# Reviewing substitutions in a minibinder against a Woesearchaeota cofactor biosynthesis protein

A phenylalanine at the end of a helix, beside a histidine and amid glutamates and lysines, was the most distinctive residue of this site. The target was a dinitrogenase iron-molybdenum cofactor biosynthesis protein from Candidatus Woesearchaeota, or possibly one domain of it.

Target sequence: MKVVVSAKSNDIKSEVDPRFGRCRYFIIAHIENKVITSIEIIENTAKELEHGAGTKAAEIVAETGAKVLITGRLGPNAIEALSHFGIQAYSATCDINSAIKDFIDEKLKRI

Starting minibinder, 67 residues: DSEEEEELYREFKEFLERTKFSPFVKRRFLRRFRRLLERGEYREARRFMRRTRRLERAYLEEEDEEQ

Here is the predicted structure of the unmutated complex.
């Protein structure tokens, strides 16, 4: 299973970035048997846009093949975009490793 | 039926060609749309098309709001 997390830095030890469209990085975690098996990190190129960052970021997440997003807050256009791409979003306000653990344990609230 | 499917598909494809969505997203949208048509889910296919148009419009509107 592939999960994307909006991240403040390029390290799984950093915090979930509450901004989705303007976060600096997306961390892509591969999860098998409730364990993270690998991590990929990509820069969020949408953060530099004057307009449409949320919808562009949703497009970027969709291109990873992930069906799960962990972030902080979503605007209505980002919610609609993620829904249209078939991506389920969850809210977290902690470090990324803890957020992924909480997702695996079904503790995160759906957005 | 098959004529209606082809007209709907052509309409959607022509719309997507005018958008700024990436080629990956356009192929993904066309594939999903094609599947709905093949399954006879025309109401759902038309809804999918409306949602895609709304997404494209929201992208343009966010240009004004995110400043």
């Amino acid at each position: 299973m592939k999960v994307v997390v909006s991240a403040k830095s390029n390290d799984i030890k950093s915090e979930v970035d509450p901004r989705f469209g303007r976060c600096r990085y997306f961390i892509i975690a591969h999860i098998e048997n409730k364990v993270i098996t690998s991590i990929e990190i990509i820069e969020n190129t949408a953060k530099e846009l004057e307009h449409g960052a949320g919808t562009k970021a949703a497009e970027i997440v969709a291109e990873t093949g992930a069906k799960v997003l962990i972030t902080g807050r979503l605007g209505p256009n980002a919610i609609e975009a993620l829904s249209h791409f078939g991506i389920q979003a969850y809210s977290a306000t902690c470090d990324i490793n803890s957020a992924i653990k909480d997702f695996i344990d079904e503790k995160l609230k759906r957005i | 039926d098959s004529e209606e499917e082809e007209e709907l598909y052509r309409e959607f494809k022509e719309f997507l060609e005018r958008t700024k969505f990436s080629p990956f997203v356009k192929r993904r949208f066309l594939r999903r749309f094609r599947r709905l048509l093949e399954r006879g889910e025309y109401r759902e296919a038309r809804r999918f098309m409306r949602r895609t148009r709304r997404l494209e419009r929201a992208y343009l509107e966010e240009e004004d709001e995110e400043q």

Every structure and every effect on binding described here was computed, and none was measured. Each candidate was built on the working design, meaning the best one up to that point, and judged against it.

## D64G

Modeling suggested that D64G left binding about where it was. The substitution removed a negative charge from the binder's C-terminal loop, but neither version could be placed reliably on the target. The starting sequence remained the working design.

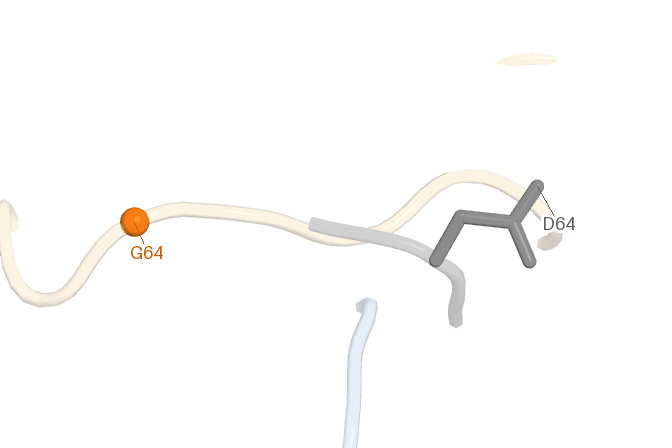
D64G, with the old binder laid onto the new pose and no target residue near enough to draw; close-ups show old side chains gray, new ones orange and target residues blue. The close-ups each come from a single predicted structure, whose polar contacts are dashed; the description keeps to bonds found in a majority of the models.

## F48I, E62K and E63Q

Introduced together, F48I, E62K and E63Q produced a predicted loss in binding and were dropped. The binder's third helix gave up an aromatic ring and became less acidic. With no dependable pose before or after, contacts could not explain the result.

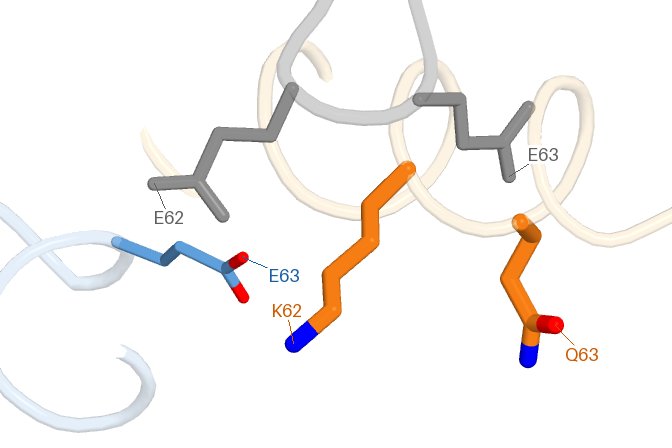
E62K and E63Q near target Glu63, with the old binder laid onto the new pose.

## F29Y, E63K and E66Q

For F29Y, E63K and E66Q, the prediction was weakened binding, so none was kept. They added a hydroxyl to the binder's second helix and made its C-terminal end less negative. The placement stayed uncertain, and so did the cause.

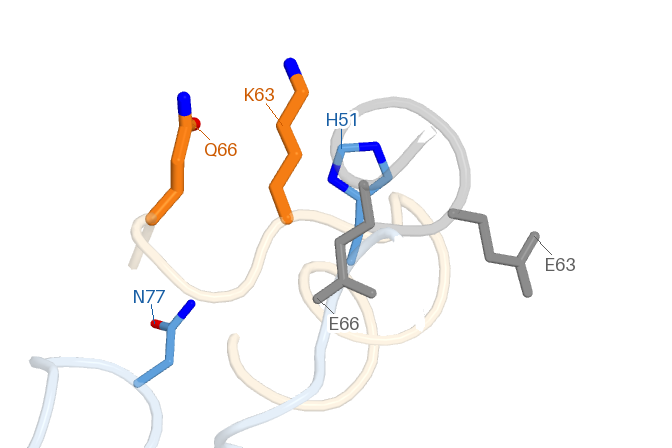
E66Q and E63K near target His51 and Asn77, with the old binder laid onto the new pose.

## R28L, Y59L and D64G

R28L, Y59L and D64G made the binder superior in predicted binding, and this candidate became the working design. A credible complex now emerged. Leu59 in the binder's third helix rested against target Thr55 and Lys56, while Leu28 in the second helix grazed target Phe85. Binder Gly64 only brushed the target stretch from Gly75 to Asn77.

Because D64G alone had been neutral, one or both leucines probably mattered. Leucine could suit both the methyl and methylene groups of Thr55 and Lys56 and the nonpolar ring of Phe85.

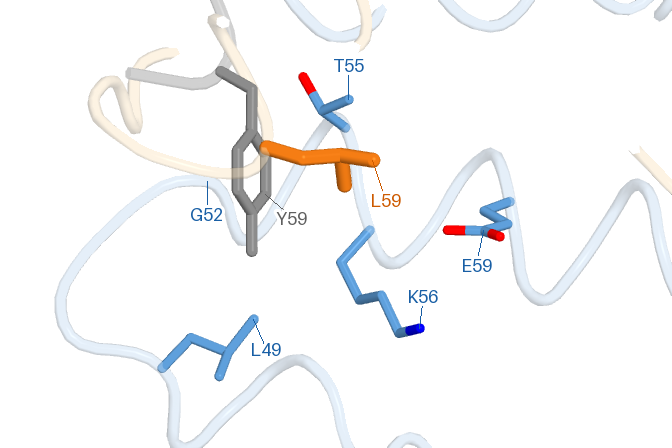
Y59L among target Leu49, Gly52, Thr55, Lys56 and Glu59.

## F24M, R51K and L59N

The candidate with F24M, R51K and L59N was expected to bind less avidly and was set aside. Binder Phe24 had lain against target Ala62 and Glu63, Arg51 had engaged target Glu80, Ser83 and His84, and Leu59 had covered target Thr55 and Lys56. No reliable pose survived. Polar asparagine may have been a poor replacement for leucine, but any of the substitutions could have contributed.

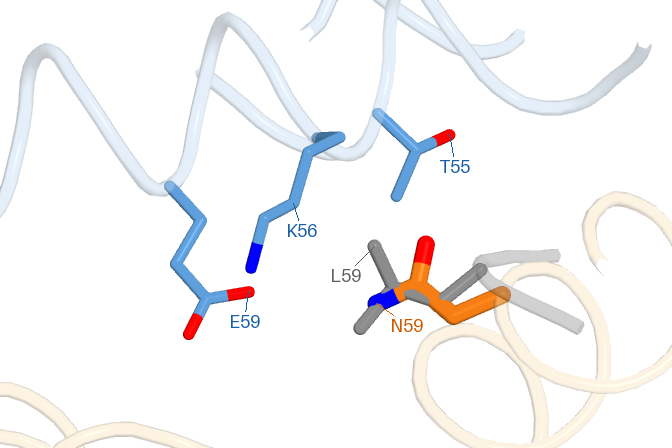
L59N beside target Thr55, Lys56 and Glu59.

## R51N

The computed effect of R51N alone was a reduction in binding, and the arginine stayed. From the binder's third helix, Arg51 had formed a salt bridge with target Glu80, hydrogen-bonded to Ser83 and leaned on His84. With asparagine, the pose became uncertain. A short, neutral, polar side chain probably supplied neither the charge pairing nor enough packing surface.

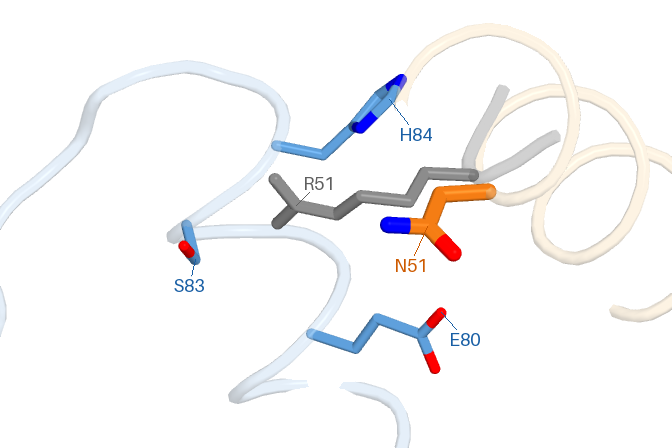
R51N with target Glu80, Ser83 and His84.

## F21L, L55W and E66K

The model suggested that F21L, L55W and E66K loosened binding greatly, and they were discarded. Binder Leu55 had nestled among target Thr55, Ala81 and Phe85. Binder Phe21 had merely skimmed target Glu59, as Glu66 had target Arg19 and Gly21. The candidate had no trustworthy placement. Crowding by the bulky tryptophan was a plausible cause, though it was not tested alone.

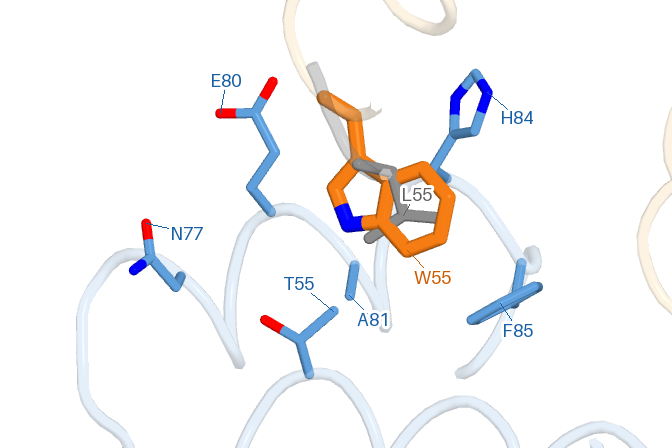
L55W among target Thr55, Asn77, Glu80, Ala81, His84 and Phe85.

## F24R

Introduced into the working design, F24R produced a predicted gain in binding and was carried forward. Phe24, early in the binder's second helix, had contacted target Ala62 and Glu63. Arginine lay along target Glu63 and Gly65 and donated a hydrogen bond to the Glu63 backbone. This helix end apparently suited a long side chain able both to pack and to reach a carbonyl.

The pose also shifted, so the gain may not have been purely local. Binder Arg32 moved its hydrogen bond from the backbone of target Phe85 to that of Ser83. Hydrogen bonds from the binder's Ser22 backbone to target Glu59, and from binder Arg51 to target Ser83, disappeared.

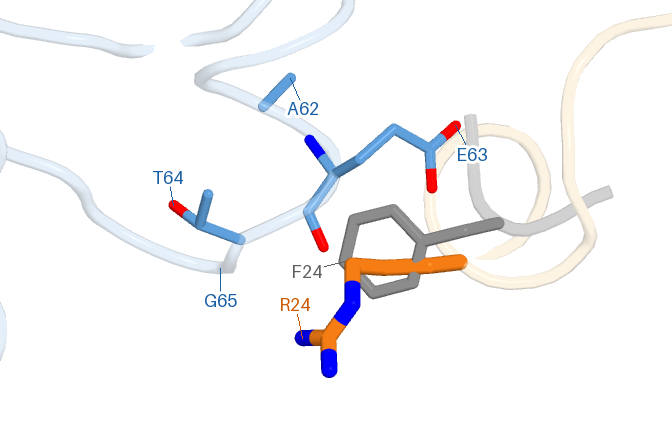
F24R beside target Ala62, Glu63, Thr64 and Gly65.

## S22K, R54K and E65L

For S22K, R54K and E65L, the prediction was improved binding, and all were adopted. In the loop before the binder's second helix, Lys22 packed against target Glu63, where serine had made a hydrogen bond. Binder Lys54 stayed at the fringe of target Glu80, as arginine had. Binder position 65 traded faint contact with target Gly52 and Asn77 for faint contact with His51.

Nearby, binder Val25 gained packing against target Ala62, and Arg24 exchanged its packing against target Glu63 for a hydrogen bond to the Thr64 backbone. This region may have settled better, but no single substitution could be credited.

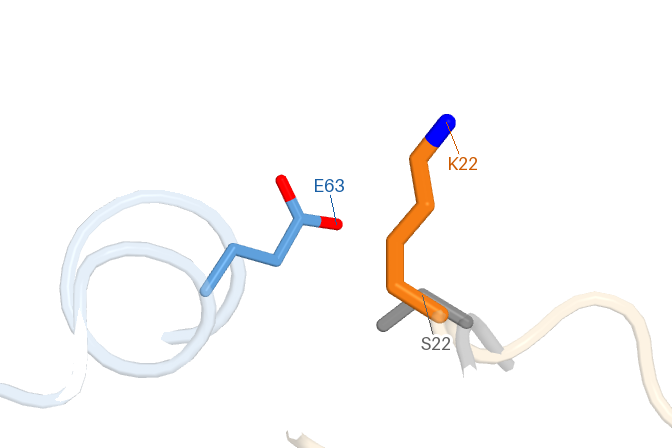
S22K next to target Glu63.

## F21Y, F29L and E66D

F21Y, F29L and E66D left the binder inferior in computed binding and were not retained. Binder Tyr21 made fuller contact with target Glu59, but Leu29 touched only target Phe85, whereas phenylalanine had also reached His84. The shorter Asp66 lost hold of target Leu49.

Binder Leu55 left target Phe85 for Ala81 and His84, Arg32 settled against target Phe85, and Thr52 lost a backbone hydrogen bond to target His84. These mixed changes did not point to one cause.

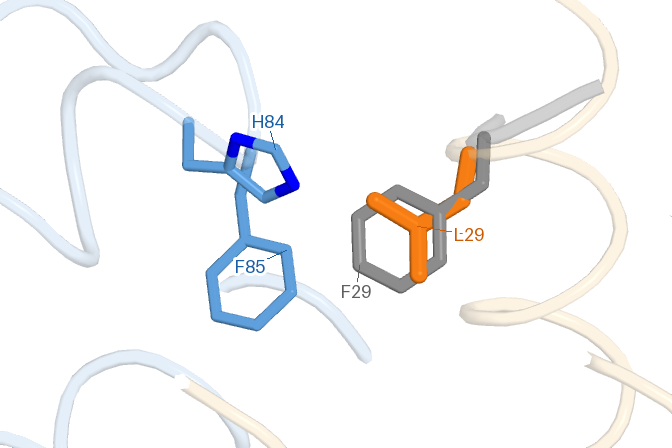
F29L with target His84 and Phe85.

## K22Q, F48Y and E66D

The candidate carrying K22Q, F48Y and E66D was predicted to bind far less avidly and was rejected. Binder Lys22, Phe48 and Glu66 had rested on target Glu63, His84 and Leu49, respectively, and the new complex could not be modeled with confidence. The tyrosine hydroxyl may have fitted poorly near target His84, although the lost positive charge or the shortened acid could also have mattered.

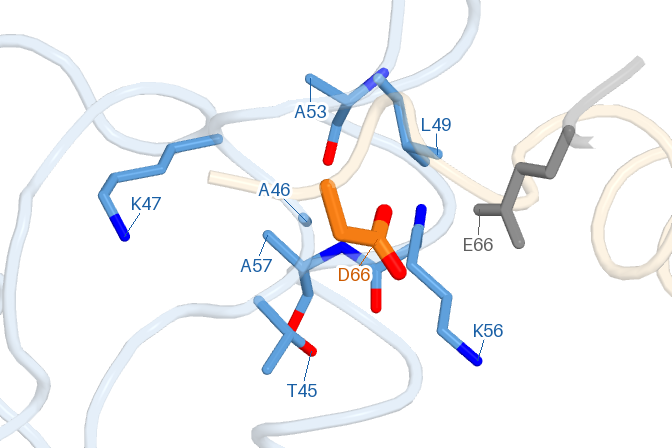
E66D, with the candidate laid onto the earlier design's pose, near target residues including Lys47, Leu49 and Lys56.

## K22N, R31D and L59R

The modeled effect of K22N, R31D and L59R was a large reduction in binding, and the working design stood. Binder Arg31 had sat close to target Lys67, so reversing its charge might have relieved repulsion, yet the candidate lacked a convincing pose. Binder Leu59 had packed against target Thr55, Lys56 and Glu59, and an arginine there may have been repelled by the lysine. Shortening binder Lys22 may also have cost its contact with target Glu63.

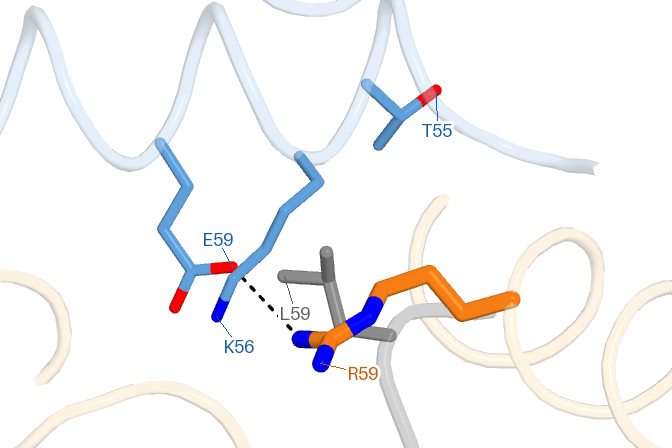
L59R beside target Thr55, Lys56 and Glu59.

## L28E, R32A and T52I

Modeling suggested that L28E, R32A and T52I loosened binding sharply, and none went forward. Binder Leu28 had lain against target Phe85, Arg32 had hydrogen-bonded to the backbone of target Ser83 and His84, and Thr52 had hydrogen-bonded to target His84. The substitutions put a charge beside a nonpolar ring and removed hydrogen-bonding groups. Either could explain why no clear pose remained.

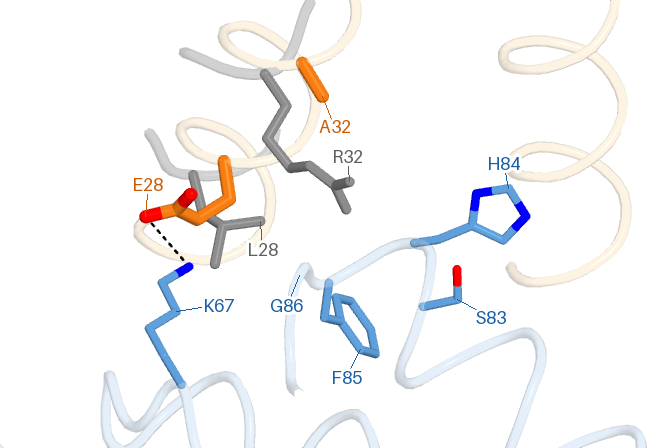
R32A and L28E with target Lys67, Ser83, His84, Phe85 and Gly86.

## V25A, L28I and F29E

Together, V25A, L28I and F29E produced a large predicted loss in binding and were dropped. All the replaced residues, on one face of the binder's second helix, had touched target Phe85. Val25 had also met target Ala62 and Glu63, and Phe29 target His84. Shrinking, reshaping and charging this nonpolar face at once probably disrupted its fit, and the binder's placement became unreliable.

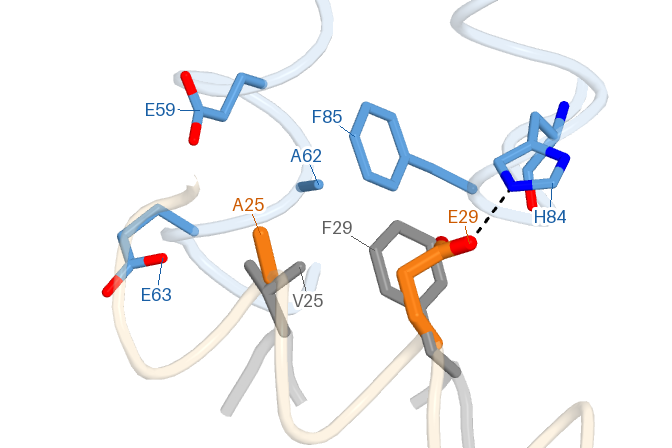
V25A and F29E with target Glu59, Ala62, Glu63, His84 and Phe85.

## F29L, R51I and E62G

For F29L, R51I and E62G, the prediction was improved binding, making this the new working design. Binder Arg51 had by now only grazed target His84, whereas isoleucine packed against both Glu80 and His84. It may have offered nonpolar surface that asparagine had lacked. Binder Leu29 again kept target Phe85 and gave up His84. Binder Gly62 only skimmed target Leu49 and His51, where glutamate had pressed on His51 and Gly52.

Binder Lys22 gained packing and a backbone hydrogen bond with target Glu59, while approaching the like-charged target Lys56. Backbone hydrogen bonds between binder Arg24 and target Thr64, and between binder Thr52 and target His84, were lost. F29L had also appeared in a losing candidate, so its own effect remained unresolved.

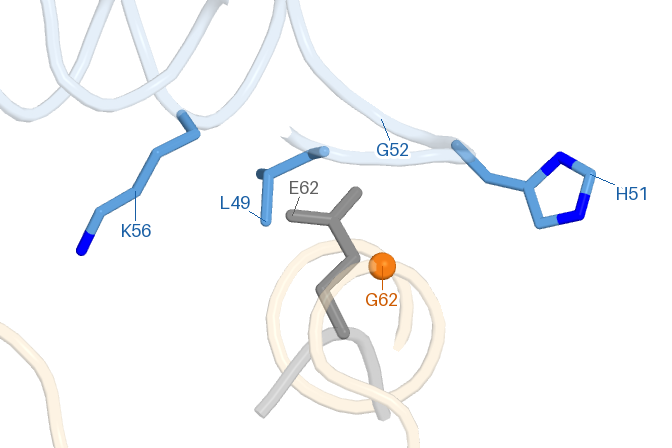
E62G near target Leu49, His51, Gly52 and Lys56.

## R32L, F48L and I51M

R32L, F48L and I51M made the binder far inferior in predicted binding and were rejected. Binder Leu48 still met target His84, and Met51 still met target Glu80 and His84. Leu32, however, lost arginine's hydrogen bonds to the backbone of target Ser83 and His84 and its packing against Phe85, keeping only a glancing contact with His84. Binder Lys22 and Leu55 also lost their packing against target Glu59 and Phe85, respectively. The contacts made R32L the likeliest cause, though it was never isolated.

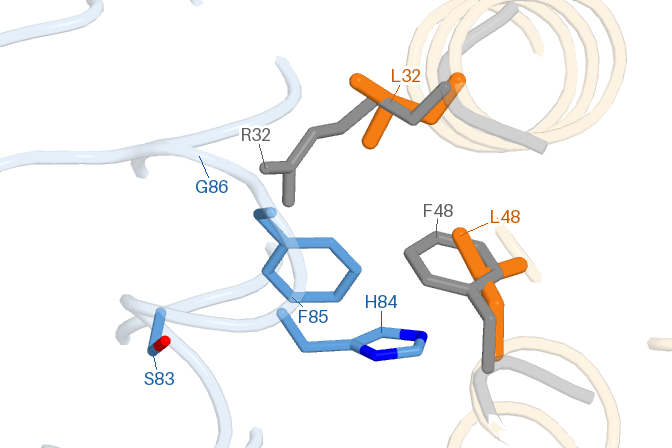
R32L and F48L with target Ser83, His84, Phe85 and Gly86.

## The resulting design

The best design overall was the candidate that added F29L, R51I and E62G to the retained R28L, Y59L, D64G, F24R, S22K, R54K and E65L. It was predicted to bind far better than the start, with a confidently modeled interface.

Final sequence: DSEEEEELYREFKEFLERTKFKPRVKRLLLRRFRRLLERGEYREARRFMRITRKLERALLEGEGLEQ

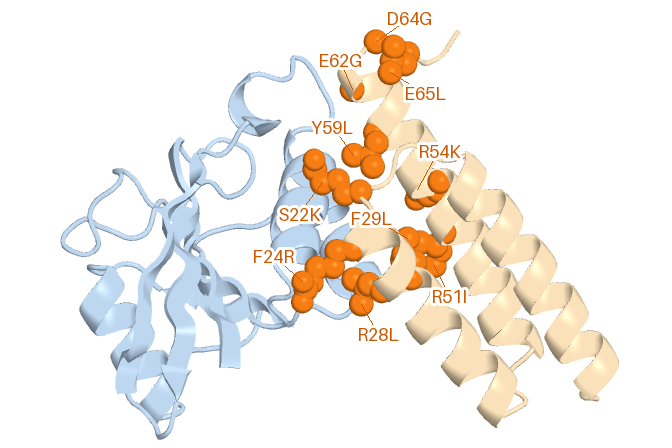
The whole final complex, with the target pale blue, the binder pale orange and side chains that differ from the start as orange spheres.

## What the predictions favored

The predictions favored nonpolar cover around target His84 and Phe85. Binder Val25, Leu28, Leu29 and Leu55 surrounded the phenylalanine, while Phe48, Ile51 and Leu55 met the histidine. Binder Arg32 and Thr52 added hydrogen bonds there. Leucine at binder position 59 appeared to suit target Thr55 and Lys56.

Around target Glu63, the models favored long, basic side chains at binder positions 22 and 24, with Arg24 the only gain isolated by a single substitution. In the final model, salt bridges joined binder Lys54 to target Glu80 and binder Glu63 to target Lys56. Binder Lys22, Arg24 and Arg31 remained near the like charges of target Lys56, Lys2 and Lys67, respectively.

The predictions disfavored asparagine at binder position 51. They also went against candidates with acids at 28 or 29, tryptophan at 55, asparagine or arginine at 59, or replacements for Arg32 or Phe48, although those warnings all came from combined substitutions.